Biochemist: How does a small protein grip a site built largely of strands, where greasy side chains lie among polar and charged ones? That is the problem posed by this glyoxalase/bleomycin resistance protein/dioxygenase from Acidobacteriaceae.

The target sequence: MQLPFVHVELNTKDLEKTKAFYGELCGWEFNDATTEMGPYTTFLQGTLPSGGITTILDAPSPWLPYIGVEDIQAATDKAASLGANVFLRGHEVANVGWLSLLFDPNGTMVGLFQPVKM

The starting 77-residue minibinder: SNGFVRPVSVLKKKVKGKEYSAYAIREIDGNGKAKLYVAVKEPGKEVKPGDLVPVKKKDIPEKAKELLEKAVKKAEQ

Structural biologist: Every structure and binding outcome here is computed, and none is measured. Swaps are always in the binder, and the partners they touch belong to the target. Each variant is compared with the parent, the best design so far.

Biochemist: Take F4→M/E46→M. F4, on the binder's first strand, lies against the target's H7, E9, Y66 and F113. Loop residue E46 touches V86 and forms a salt bridge with R89. True or false: this favors predicted binding.

Structural biologist: False; it strongly disfavors it, and no reliable bound structure emerges. A ring and a charge pair disappear together, so either could be responsible.

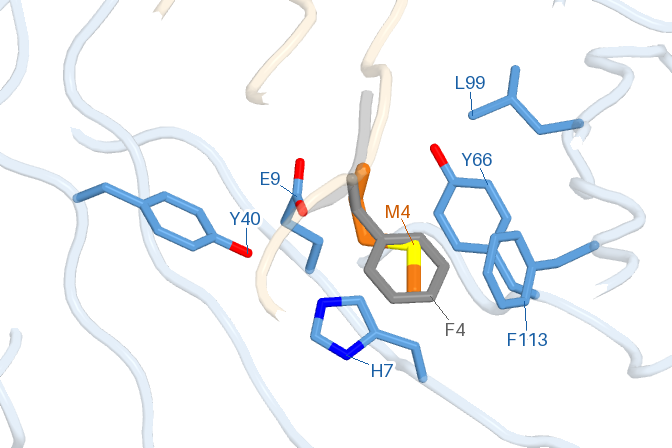
F4→M near the target's H7, E9, Y66 and F113, with the old side chain gray, the new one orange and target residues blue. These views use one predicted model apiece and draw its polar contacts as dashes; only those that persist from model to model count as bonds in the text.

Biochemist: V5, on the same strand, touches L99 and makes a backbone hydrogen bond to Y66. Does V5→L raise, lower or preserve predicted binding?

Structural biologist: It raises it, and this becomes the parent. Leucine keeps both contacts and adds H91 and L101, probably because its longer chain fills more of this greasy patch.

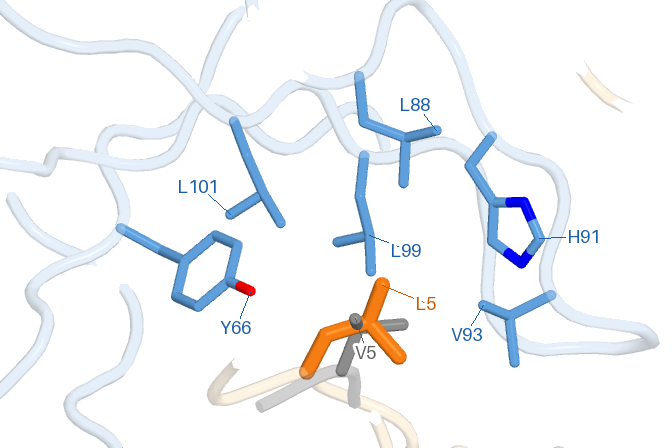
V5→L with the target's Y66, H91, L99 and L101.

Biochemist: Consider R6→L/A34→V. R6 lies along E9, L10, S61 and L64, hydrogen bonding to S61 and the P62 backbone. A34, on the third strand, touches T35 and M37. Gain, loss or neutral?

Structural biologist: A predicted gain, and both swaps carry forward. L6 gives up the hydrogen bonds but keeps the packing and adds N11. V34 adds E36 and I56, with a backbone hydrogen bond to E36. Closer nonpolar packing may explain it, though neither swap can take the credit alone.

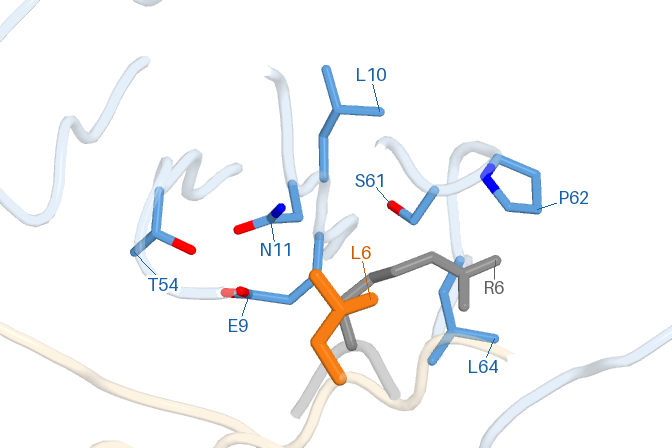
R6→L with the target's E9, L10, N11, S61 and L64.

Biochemist: P7 rests on L101 and M109, while A24, on the second strand, grazes L57. Is P7→E/A24→T predicted to be the better binder?

Structural biologist: No, far worse. T24 packs against L57, but E7 loses L101, and the binder's Y23 loses M109. A carboxylate in such oily surroundings is a plausible culprit.

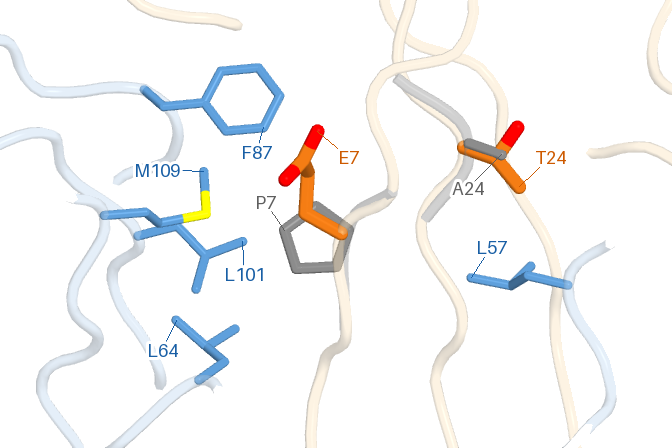
P7→E/A24→T with the target's L57, L101 and M109.

Biochemist: Loop residue K45 only brushes V86. Frankly, is K45→W bad news?

Structural biologist: Yes, predicted binding suffers. Tryptophan also only brushes V86, so the contacts don't explain the drop.

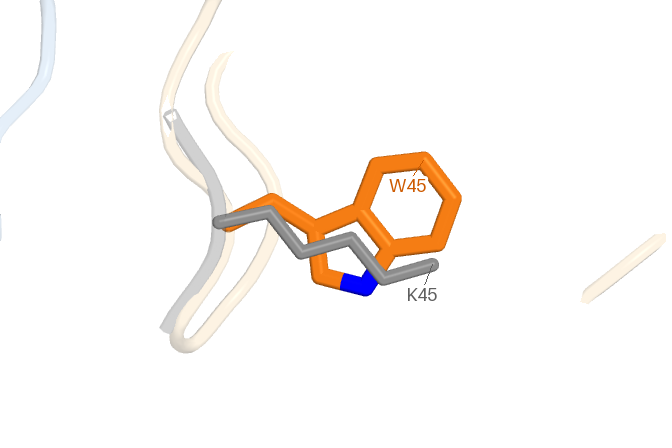
K45→W, with no target residue close enough to draw.

Biochemist: In G3→E/R26→Q, G3 is a loop residue grazing Y40 and V96. R26, on the second strand, forms a salt bridge with E9, hydrogen bonds to T54 and lies against T54, I56 and L57. True or false: the pair favors predicted binding.

Structural biologist: False; it falls sharply. Q26 keeps the hydrogen bond but loses the salt bridge, and E3 gains nothing. The missing charge pair is a likely cause, though replacing a flexible glycine could also cost.

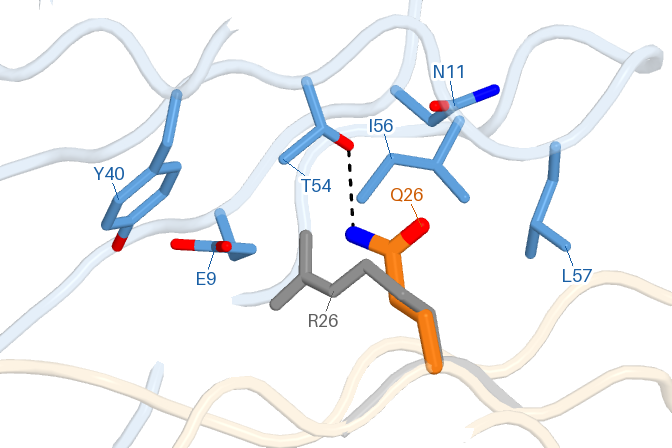
R26→Q with the target's E9, T54, I56 and L57.

Biochemist: L52, in a loop, lightly touches L88 and H91. Does L52→I raise, lower or preserve predicted binding?

Structural biologist: It preserves it, and the parent stays. Isoleucine sits against L88, apparently an even trade between similarly sized side chains.

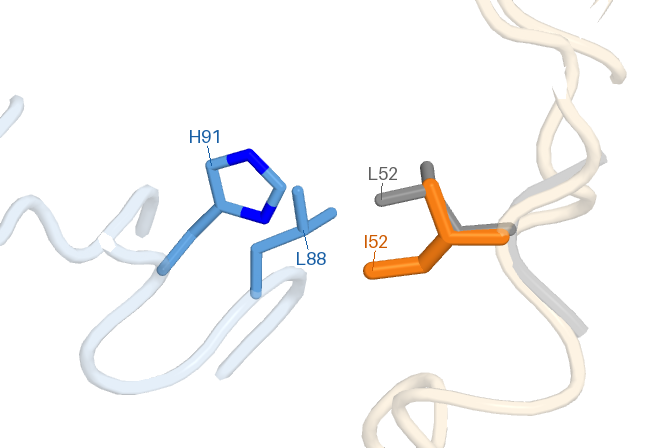
L52→I with the target's L88 and H91.

Biochemist: Now L5→V/V47→I. L5 bonds to Y66 through its backbone and touches H91 and V93. Loop residue V47 rests on F87 and L88, with a backbone hydrogen bond to F87. Gain, loss or neutral?

Structural biologist: A large predicted loss. I47 adds a backbone bond to R89, but V5 touches L99 and L101 instead of H91 and V93, and the binder's L6 loses E9 and L10. That fits the earlier preference for leucine, although I47 may contribute.

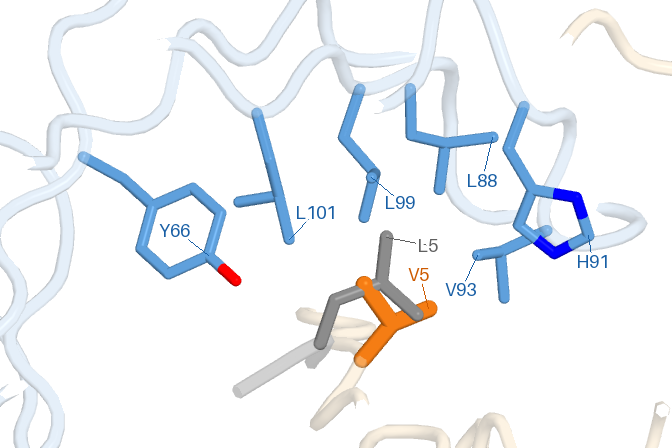
L5→V with the target's Y66, H91, V93, L99 and L101.

Biochemist: P7 still rests on L101 and M109, and G32, on the third strand, grazes T35 and E36. Is P7→A/G32→L predicted to bind better?

Structural biologist: Yes, and it becomes the parent. A7 keeps only M109, while L32 reaches A33. Both glutamate and alanine lose L101, so that contact seems dispensable. Replacing proline and glycine might also steady the strands, but their shares can't be separated.

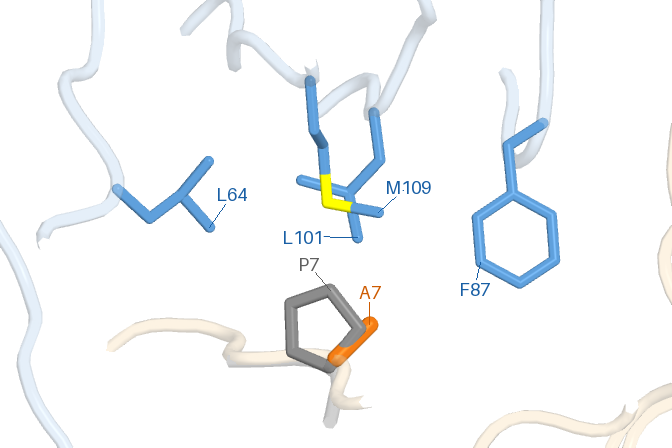
P7→A with the target's L101 and M109.

Biochemist: F4 now contacts H7, E9, Y66, L99 and F113. E27, on the second strand, hydrogen bonds to H91 and touches V93. Is F4→P/E27→S bad news?

Structural biologist: Yes, predicted binding suffers badly. P4 loses L99 and F113, and S27 loses the hydrogen bond. Both replacements are probably too short.

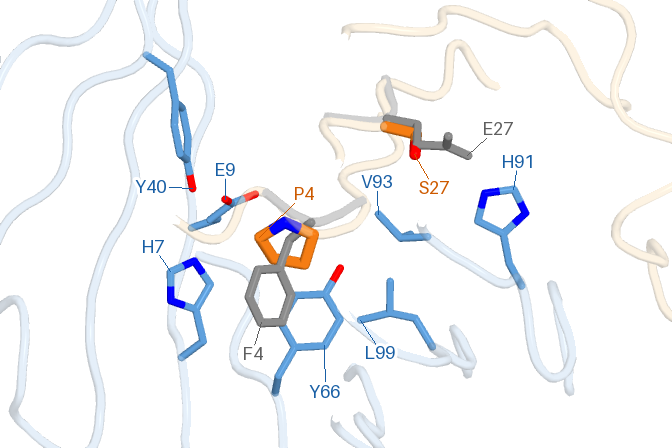
F4→P/E27→S with the target's H7, Y66, H91, V93 and L99.

Biochemist: K45 brushes V86, and E46 touches it while pairing with R89. True or false: K45→M/E46→A favors predicted binding.

Structural biologist: False; it disfavors it. Both still reach V86, M45 only faintly, but the salt bridge is gone. That may matter, though replacing K45 alone is also unfavorable.

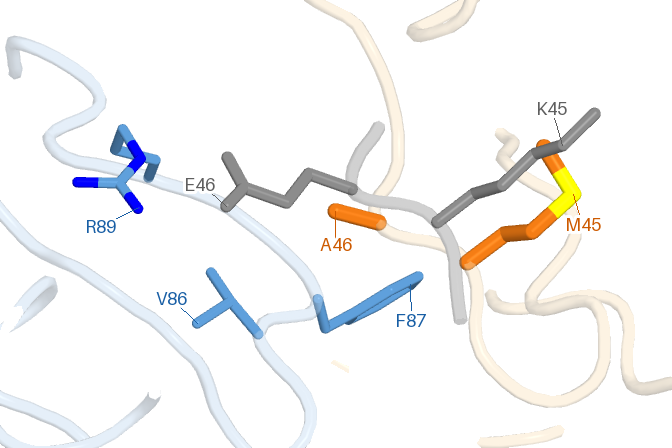
K45→M/E46→A with the target's V86, F87 and R89.

Biochemist: F4→Y/I60→F changes the ring lying against H7, E9, Y66, L99 and F113, plus a helix residue that grazes L57. Does it raise, lower or preserve predicted binding?

Structural biologist: It lowers it greatly. Y4 keeps all but E9, and F60 packs against L57, while the binder loses contacts with V93, S61 and A94. Added bulk at either position might shift how it sits.

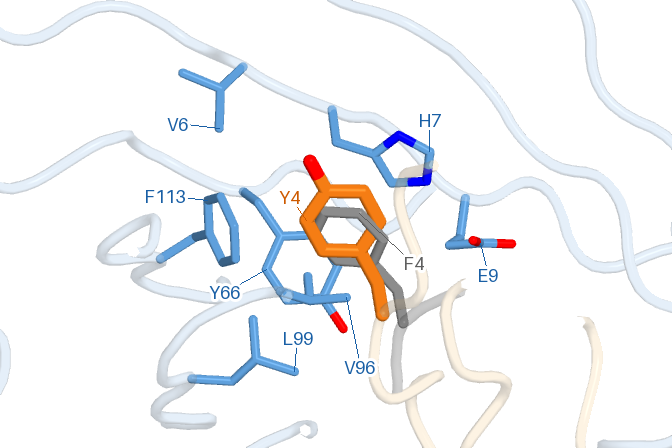
F4→Y with the target's H7, E9, Y66, L99 and F113.

Biochemist: I28, on the second strand, touches Y40. Is I28→F a gain, a loss or neutral?

Structural biologist: A predicted loss. The ring adds T35, T54 and I56, but elsewhere the binder's F4 loses E9, L5 loses V93 and D29 loses A94. A larger side chain can apparently gain contacts at its neighbors' expense.

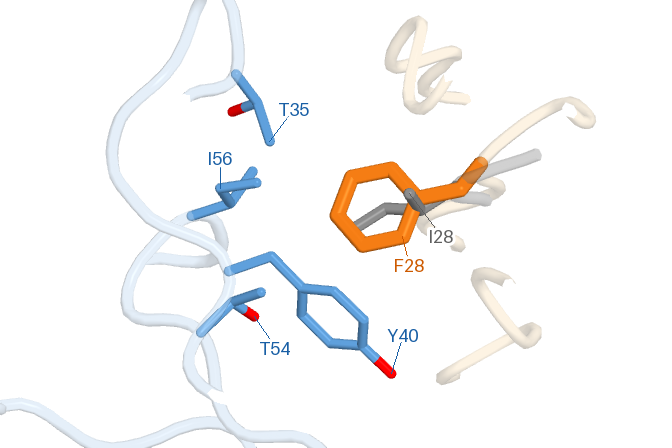
I28→F with the target's T35, Y40, T54 and I56.

Biochemist: What about F4→Y alone, against the same H7, E9, Y66, L99 and F113? Is it predicted to be better?

Structural biologist: No, comparable, so phenylalanine stays. Tyrosine keeps all these partners, suggesting there is room for its hydroxyl. That points to I60→F, alone or in combination, as the earlier problem.

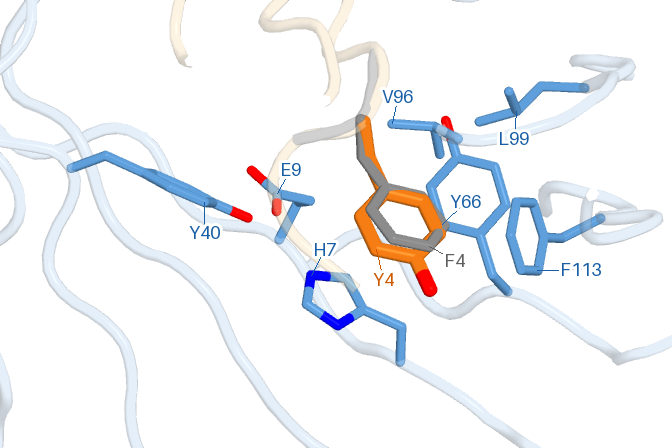
F4→Y with the target's H7, E9, Y66, L99 and F113.

Biochemist: L36, on the third strand, touches M37. Is L36→M bad news?

Structural biologist: No, the prediction is neutral, and leucine stays. Methionine exchanges M37 for I56, seemingly one greasy contact for an equivalent one.

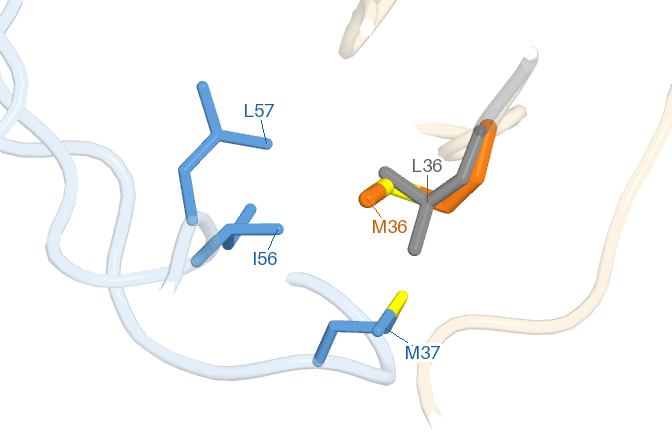
L36→M with the target's M37, I56 and L57.

Biochemist: In the binder's loops, N2 rests on Y40 and N31 grazes N95. True or false: N2→E/N31→A favors predicted binding.

Structural biologist: False; it is about unchanged, and neither swap is kept. E2 only skims Y40, Q45 and V96, and A31 has no lasting partner. These side chains probably contribute little.

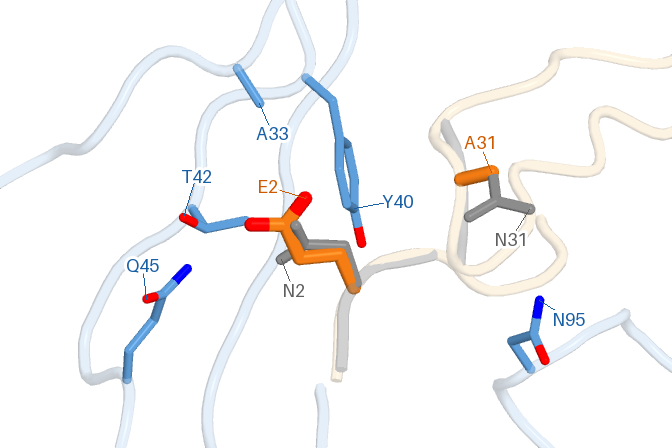
N2→E/N31→A with the target's Y40, Q45 and N95.

Biochemist: K41, on the third strand, lies against F87 and F103, and E46 touches V86 and pairs with R89. Does K41→G/E46→W raise, lower or preserve predicted binding?

Structural biologist: It lowers it sharply. G41 hardly reaches F87, and W46 touches V86 and R89 without a salt bridge. Lysine's hydrocarbon stem probably helps cover those rings, but the lost charge pair could matter as much.

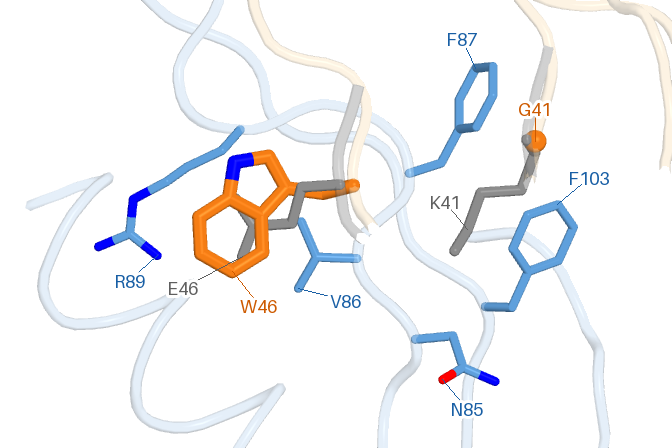
K41→G/E46→W with the target's V86, F87, R89 and F103.

Biochemist: Take F4→L/E27→L, with F4 on its usual patch around Y66 and F113, and E27 bonded to H91 and touching V93. Gain, loss or neutral?

Structural biologist: A predicted loss. L4 only skims E9, V96 and L99. L27 keeps V93 but cannot hydrogen bond to H91, and the binder's D29 and G30 lose A94. Being greasy seems insufficient at one or both positions.

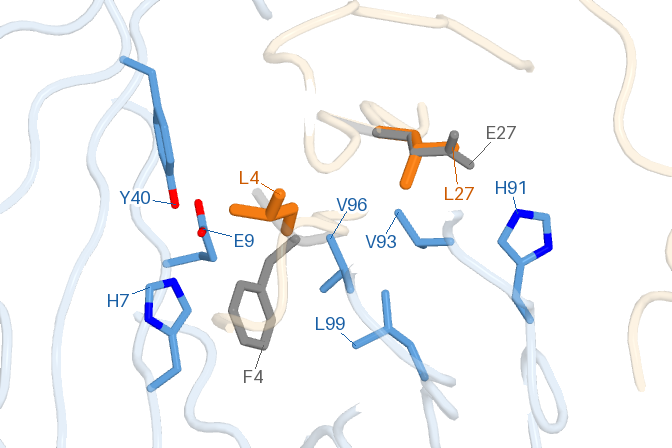
F4→L/E27→L with the target's H7, E9, H91, V93 and L99.

Biochemist: L52 now rests on L88. Is L52→F predicted to be the better binder?

Structural biologist: No, worse. The ring adds F87, but the binder's V47 loses L88 and its backbone bond to F87. Since isoleucine is tolerated, crowding is the likely reason.

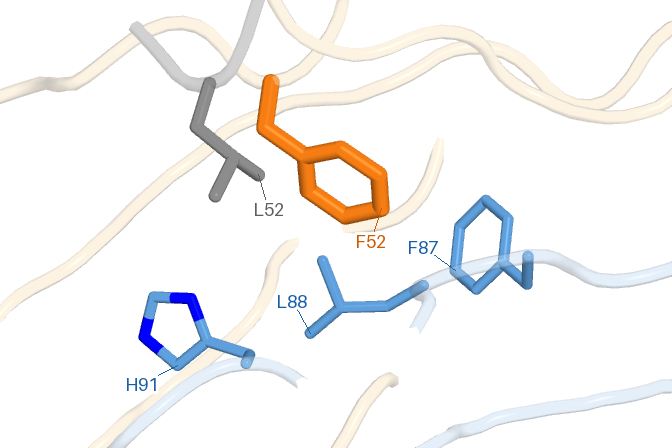
L52→F with the target's F87, L88 and H91.

Biochemist: Which design comes out best overall?

Structural biologist: The one carrying V5→L/R6→L/P7→A/G32→L/A34→V. It is predicted to bind far better than the start, with a confidently modelled interface.

Its sequence: SNGFLLAVSVLKKKVKGKEYSAYAIREIDGNLKVKLYVAVKEPGKEVKPGDLVPVKKKDIPEKAKELLEKAVKKAEQ

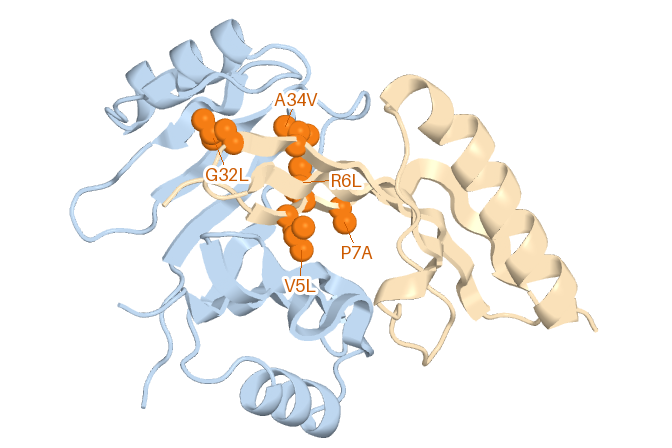
The final complex, with the target pale blue, the binder pale orange and side chains that differ from the start as orange spheres.

Biochemist: So what does this target want from a binder?

Structural biologist: The predictions favor a largely nonpolar first strand. That means phenylalanine or tyrosine at binder position 4, against the target's Y66 and F113, and leucine at 5, reaching H91, V93, L99 and L101. The best design also has leucine at 6, alanine at 7, leucine at 32 and valine at 34, though these arrive in pairs.

Around that, they favor keeping the binder's R26, E27 and E46, paired with the target's E9, H91 and R89 respectively, and its K41 and V47 against F87. That evidence also comes from combined swaps. Lysine is preferred at 45 for reasons the contacts leave open, while 2, 31 and 36 tolerate the changes tried.

They disfavor phenylalanine at 28, 52 and probably 60, and likely a negative charge at 7. Extra contacts appear to help only when the neighboring packing and backbone hydrogen bonds survive.